# Exploring a minibinder's interface with ribosomal protein uS17

The target, bacterial small ribosomal subunit protein uS17: MSSQVNTTRDSRRKILQGIVVSDKMQKTIVVQVERKSKHRLYKKLVITHKKYHAHDEKEECKIGDFVEIMETRPLSATKRWRLNKIIQKAK

The starting design, a 90-residue minibinder: GLEELREKLEEIFEKYGLGGEKDALEHFFSQMVAIAKDATEGYERIIRNMLRIYAKAYGLKALKEMSEKEFDEMVEEAVELMKEIKKELQ

Folding the sequences together gives this model.
Amino acid sequence: MSSQVNTTRDSRRKILQGIVVSDKMQKTIVVQVERKSKHRLYKKLVITHKKYHAHDEKEECKIGDFVEIMETRPLSATKRWRLNKIIQKAK
Amino acid sequence: GLEELREKLEEIFEKYGLGGEKDALEHFFSQMVAIAKDATEGYERIIRNMLRIYAKAYGLKALKEMSEKEFDEMVEEAVELMKEIKKELQ
């Protein structure tokens, strides 16, 4: 997390990339993002996956698309991200 | 269990020229399991795109040079494995 900055607009929004695993909700996709973390004590790569709900206003994503989502102010209890772009459409 | 299914993925990787790609195998299997928990359909689209993404991310020459026929066959095998993973998680 960036430190407090006196500018009113944080220019650093988190951007995540992942695969769409659900597109069945209205204007909402579920994106699964792989997280890699190295356990500093054991030097072992730990792979985890988290799912994120992202807003897809134009409903242009389909299951399997590789997308980029950007952090935004909360749109609902679980929706804090929005579709930024489709990096690679499936097929 | 899941360990047996991981071994099946390893066999698929070896069959298609990806033997020895241990990091890619581990991440691919982990992602298949995670996706199987949430996805109810679209496995072919998911697997097809995952293979293309992993080919770029891990520099997998065998996948980049693979014929369309071989790629389709690999996708089909991985999709069937995904279904087995889904059943194992239920």

The binder's second and third helices lie across the target's strands. There the target offers nonpolar Ile19, Val21, Ile47 and Phe66 among polar Gln32, Glu34, His49 and Lys51, with loops alongside. All structures and binding outcomes here are computer predictions, not measurements.

## S30D/E41D/I46F

Binder Ser30 hydrogen-bonds to target His49, binder Glu41 pairs with target Lys24, and binder Ile46 rests against target Ile63 and Gly64. What do two aspartates and a phenylalanine do here?

The candidate is predicted to bind far worse than the start. It has no reliable pose, and no single substitution can be blamed.

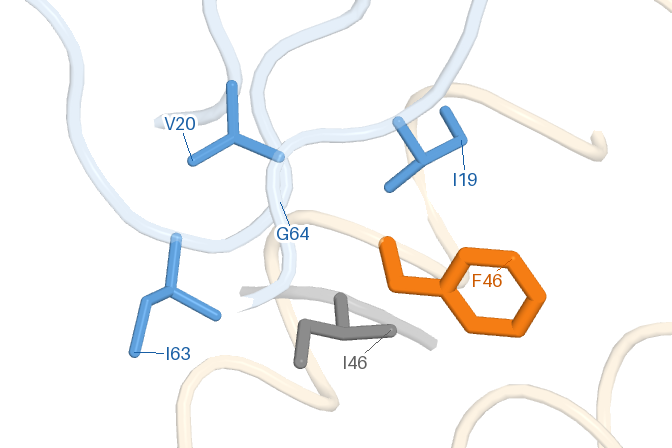
I46F near target Ile19, Ile63 and Gly64, with the old side chain gray, the new orange and target residues blue. Only one of the repeated predictions is pictured each time, with dashes for its possible hydrogen bonds; the discussion ignores those that don't recur across predictions.

## I46E/K56N/Y58D

Binder Lys56 hydrogen-bonds to target Gln88, and binder Tyr58 grazes target Lys36. What if both change while Ile46 becomes acidic?

This is expected to reduce affinity sharply. The pose is uncertain, but burying a charge at binder position 46 may contribute.

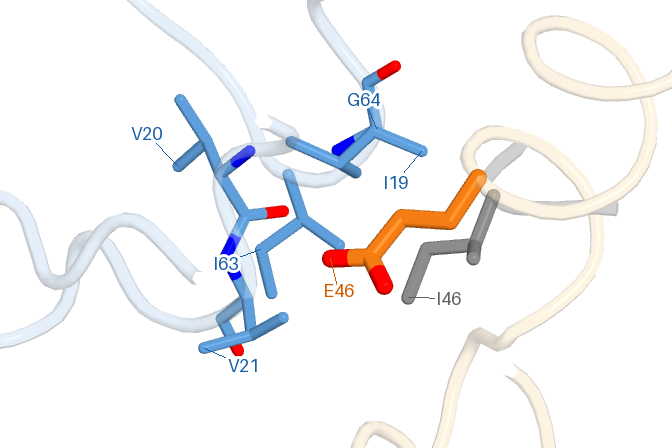
I46E overlaid on the starting pose, near target Ile19, Val21 and Ile63.

## E26V/R48L/Y54P

Binder Glu26 lies against target Ile47, binder Arg48 brushes target Lys91, and binder Tyr54 hydrogen-bonds to target Glu34. How do nonpolar replacements fare?

Predicted binding is far worse, with no dependable placement. Proline may distort helix 3, although its effect is not isolated.

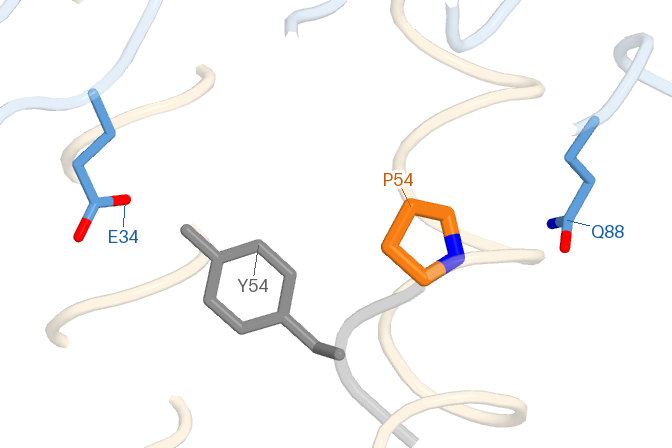
Y54P overlaid on the starting pose, with target Glu34 and Gln88.

## I46H

Can histidine take over binder Ile46's packing against target Ile63 and Gly64?

This substitution alone is expected to reduce affinity greatly. No clear pose emerges; a polar ring probably suits this spot less than a branched hydrocarbon does.

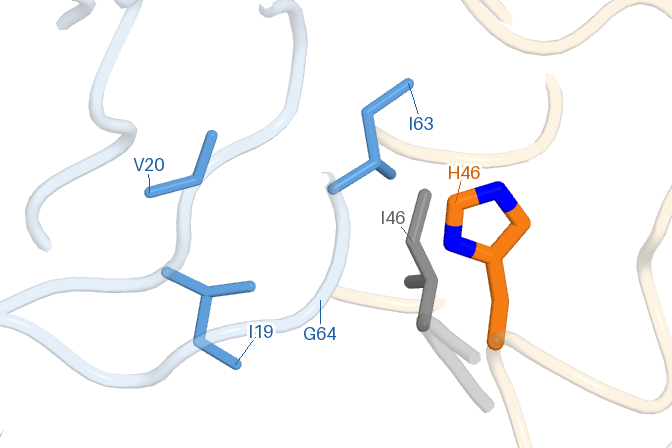
I46H beside target Ile19, Ile63 and Gly64.

## N49D

On helix 3, binder Asn49 hydrogen-bonds to the target's Gly64 and Gln88 backbones and the Gln88 side chain. What does similarly shaped aspartate do?

It is predicted to bind far worse and yields no trustworthy pose. Aspartate lacks the amide's hydrogen-bond donor, which backbone carbonyls here probably need.

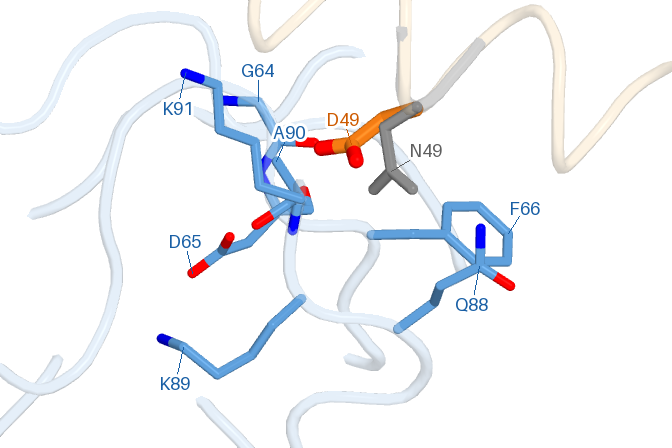
N49D overlaid on the starting pose, near target Gly64, Asp65 and Gln88.

## A34N/I35F/I53F

Binder Ala34 contacts target Gln32 and His49, binder Ile35 meets target Val21, and binder Ile53 meets target Ile19 and Phe66. What happens when all three grow?

Expected affinity falls, and the placement becomes uncertain. Crowding is plausible, but cannot be traced to one position.

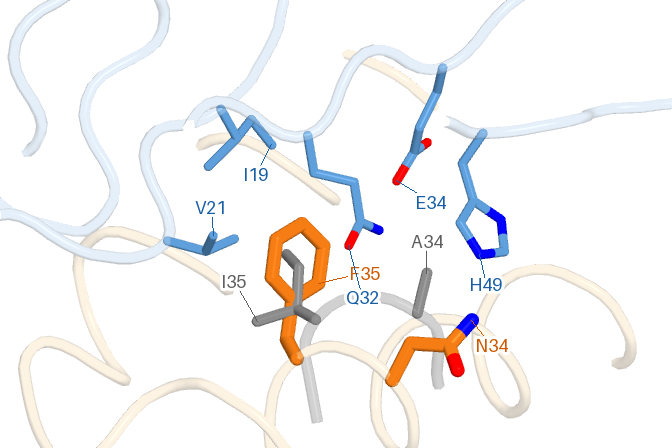
I35F and A34N near target Val21, Gln32 and His49.

## R45W

Binder Arg45 forms a salt bridge with target Asp65 and hydrogen-bonds to the target backbone at Ile63 and Ala90. How does tryptophan compare?

It is predicted to bind far worse, without a convincing pose. Lost polar contacts and a bulky, rigid ring may both matter.

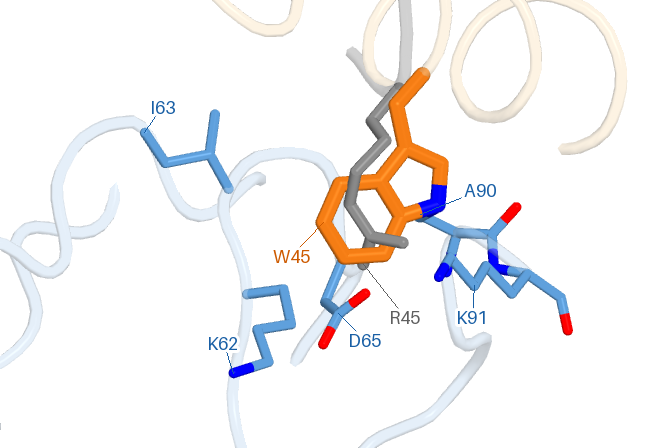
R45W beside target Ile63, Asp65 and Ala90.

## Q31R

On helix 2, binder Gln31 leans on target His49. What does a longer, positive side chain do?

The candidate is predicted to bind far better and becomes the running best. Arg31 packs against target Ile19 and His49, hydrogen-bonds to target Gln32's backbone and side chain, and forms a salt bridge with target Glu34. This network apparently outweighs contacts lost by binder Ser30 and Ile35.

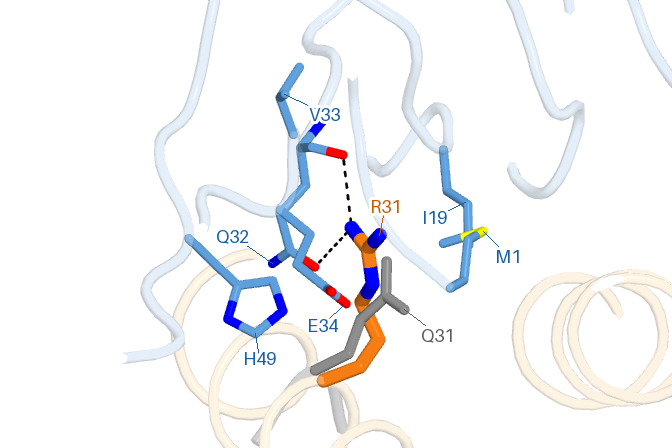
Q31R among target Ile19, Gln32, Glu34 and His49.

## R45G

Binder Arg45 still engages target Asp65 and the nearby backbone. What if its side chain is removed?

Predicted binding is far worse than for the running best. Gly45 only skims target Gly64 and Ala90, and binder Asn49 and Lys56 lose hydrogen bonds to target Gln88's side chain, suggesting that this edge loosens.

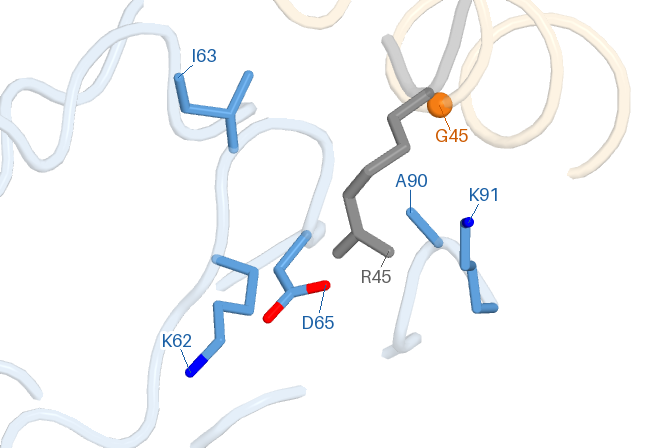
R45G near target Ile63, Asp65 and Ala90.

## D38E

On helix 2, binder Asp38 hydrogen-bonds to target Gln32 and pairs with target Lys51. Does an extra methylene matter?

It is expected to reduce affinity. Glu38 keeps the salt bridge and reaches target Val21, but both it and binder Arg31 lack hydrogen bonds to Gln32's side chain. The shorter acid seems to fit that network better.

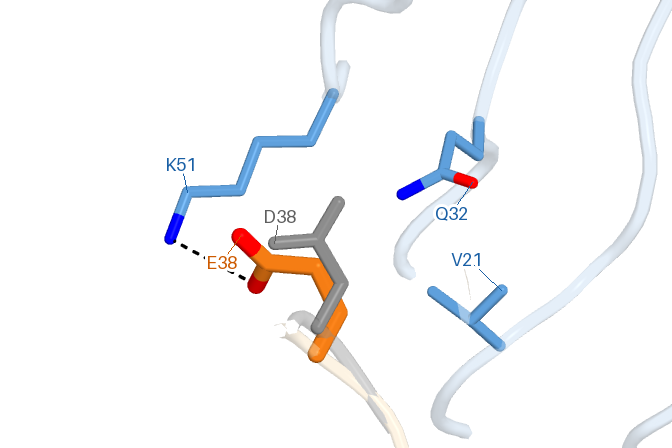
D38E with target Val21, Gln32 and Lys51.

## Y54A

Binder Tyr54 hydrogen-bonds to target Glu34. What follows from trimming it to alanine?

The candidate is predicted to bind worse. Ala54 makes no lasting target contact, so the missing bond is a likely cause.

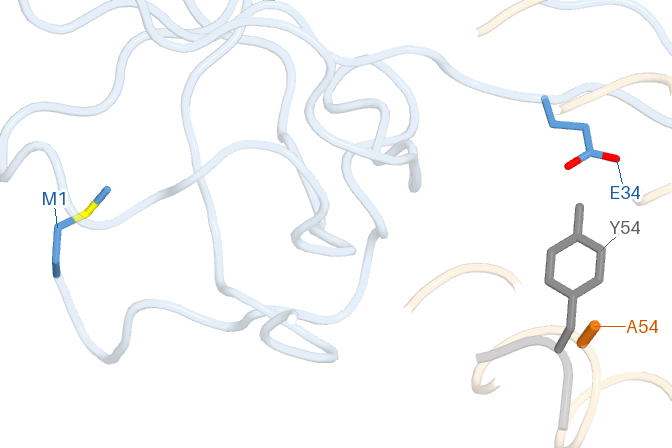
Y54A near target Glu34.

## D38N

Binder Asp38 touches target Gln32 and Lys51. What if it keeps its size but becomes neutral?

Expected affinity drops. Asn38 touches both partners but forms no salt bridge, and binder Arg31 and Ala34 each lose a hydrogen bond to target Gln32. Charge appears to matter along with length.

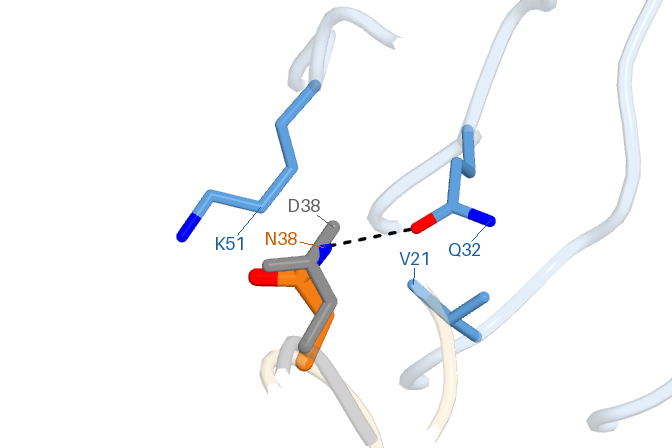
D38N with target Gln32 and Lys51.

## R45G/A57E/K86R

Binder Arg45 pairs with target Asp65, while binder Ala57 and Lys86 have no stable target contacts. How does changing all three turn out?

The combination is expected to enhance affinity and becomes the running best, retaining Q31R. Glu57 forms a salt bridge with target Lys36, Gly45 makes only glancing contact, and Arg86 has no steady partner. Binder Ile35 and Ala39 gain packing against target Gln32 and Val21, respectively.

Since R45G alone is strongly unfavorable, context matters. The new bridge may compensate, but no candidate isolates it.

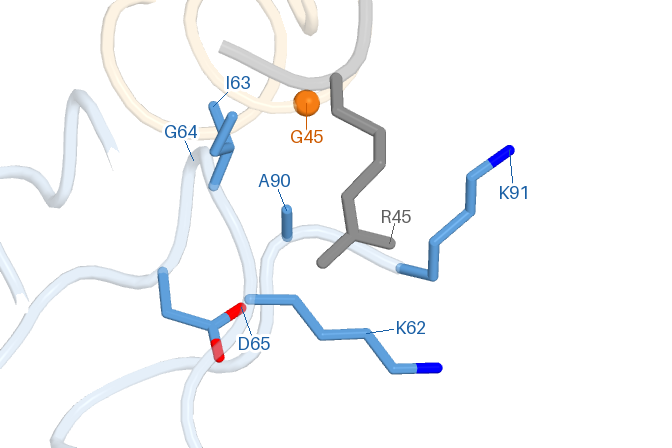
R45G near target Ile63, Gly64, Asp65 and Ala90.

## S30F

Binder Ser30 now scarcely reaches target His49. What does an aromatic ring do here?

It is predicted to bind better, and S30F joins the running best. Phe30 lies against target Ile47 and His49, probably covering surface that serine leaves exposed.

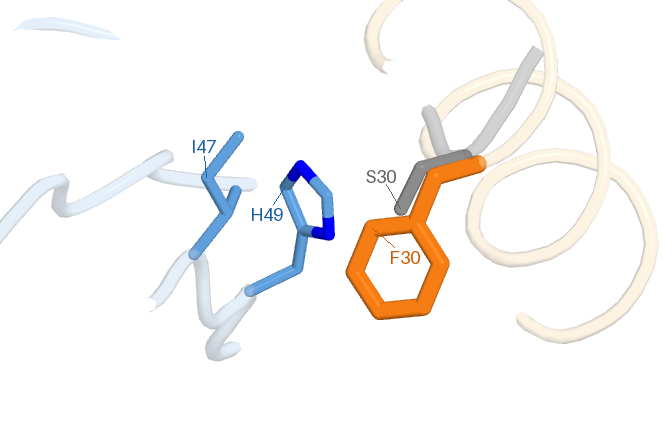
S30F beside target Ile47 and His49.

## F30E/R52L/E57Y

Binder Phe30 covers target Ile47 and His49, binder Arg52 hydrogen-bonds to the target's Lys89 and Ala90 backbones, and binder Glu57 pairs with target Lys36. What comes of redistributing charge across these positions?

Predicted binding is far worse. Glu30 and Leu52 hardly meet the target, while Tyr57 contacts Lys36 without a salt bridge. Any of these losses could contribute.

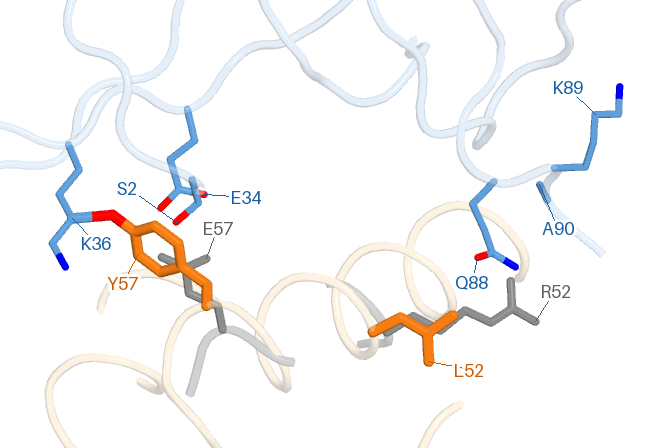
E57Y and R52L with target Lys36, Gln88, Lys89 and Ala90.

## I46L

Binder Ile46 now nestles among target Ile19, Val21, Ile63 and Gly64. Is its isomer interchangeable with it?

Leucine is expected to reduce affinity. It keeps these contacts except Val21, and binder Ile53 loses target Ile19, suggesting that the branching pattern matters.

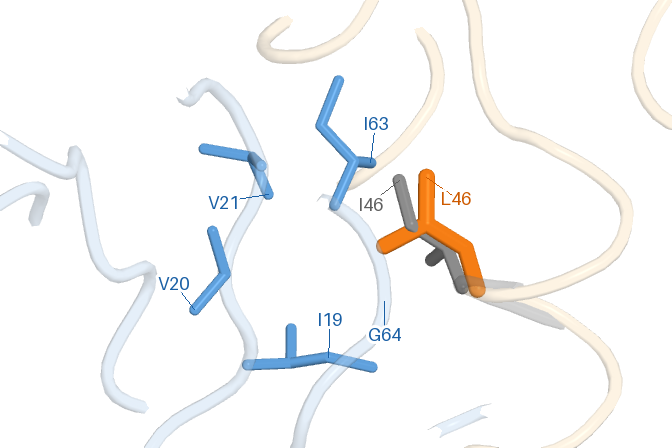
I46L among target Ile19, Val21, Ile63 and Gly64.

## Y54N

Can asparagine supply binder Tyr54's hydrogen bond to target Glu34?

The candidate is predicted to bind worse. Asn54 has no persistent target contact, and binder Arg31 loses its hydrogen bonds to target Gln32. Like alanine, asparagine is probably too short.

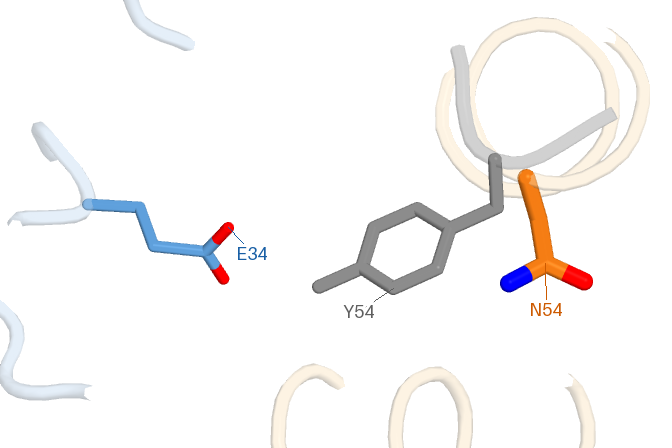
Y54N near target Glu34.

## F30M/T40E/G45Y

Binder Phe30 covers target Ile47 and His49, binder loop residue Thr40 brushes target Lys24, and binder Gly45 skims target Ile63, Gly64 and Ala90. How does this trio of replacements fare?

Expected affinity falls steeply. Glu40 gains a salt bridge to Lys24, but Met30 loses His49, Tyr45 makes only faint contact, and binder Asp38 loses its bridge to target Lys51. The losses presumably outweigh the gains.

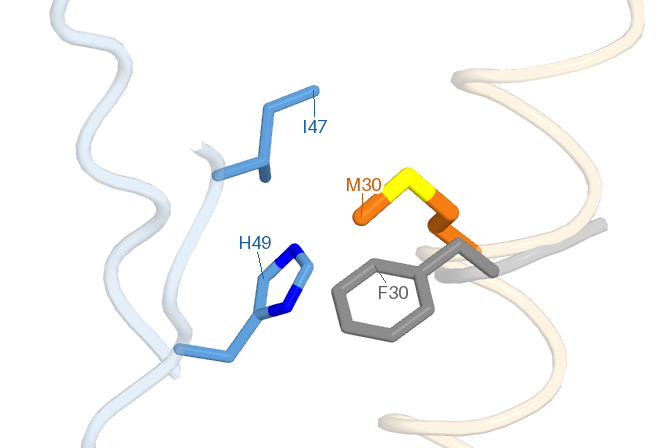
F30M beside target Ile47 and His49.

## What uS17 wants from a binder

The overall best carries S30F/Q31R/R45G/A57E/K86R and is predicted to bind far better than the start: GLEELREKLEEIFEKYGLGGEKDALEHFFFRMVAIAKDATEGYEGIIRNMLRIYAKEYGLKALKEMSEKEFDEMVEEAVELMKEIRKELQ

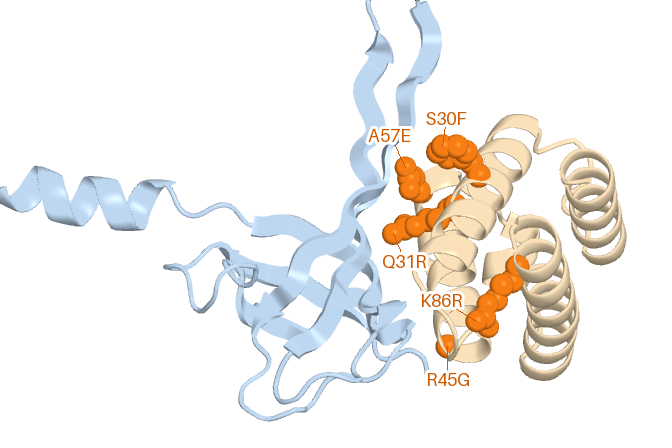
The final complex, with the target pale blue, the binder pale orange and side chains that differ from the start as orange spheres.

On binder helix 2, the predictions favor phenylalanine at 30 against target Ile47 and His49, arginine at 31 reaching target Ile19, Gln32 and Glu34, and a short acid at 38 joining target Gln32 and Lys51.

On binder helix 3, they favor isoleucine at 46 for the nonpolar patch, an amide at 49 for the target backbone, and tyrosine at 54 for target Glu34. Binder Ala34, Ile35, Glu41, Arg52, Ile53 and Glu57 also support the modelled interface, though they are varied only in combinations.

The predictions argue against polar or differently shaped residues at binder position 46, aspartate at 49, lengthening or neutralizing 38, and shortening 54. Both candidates with an aromatic ring at 45 fare poorly, and glycine there is favored only alongside A57E/K86R.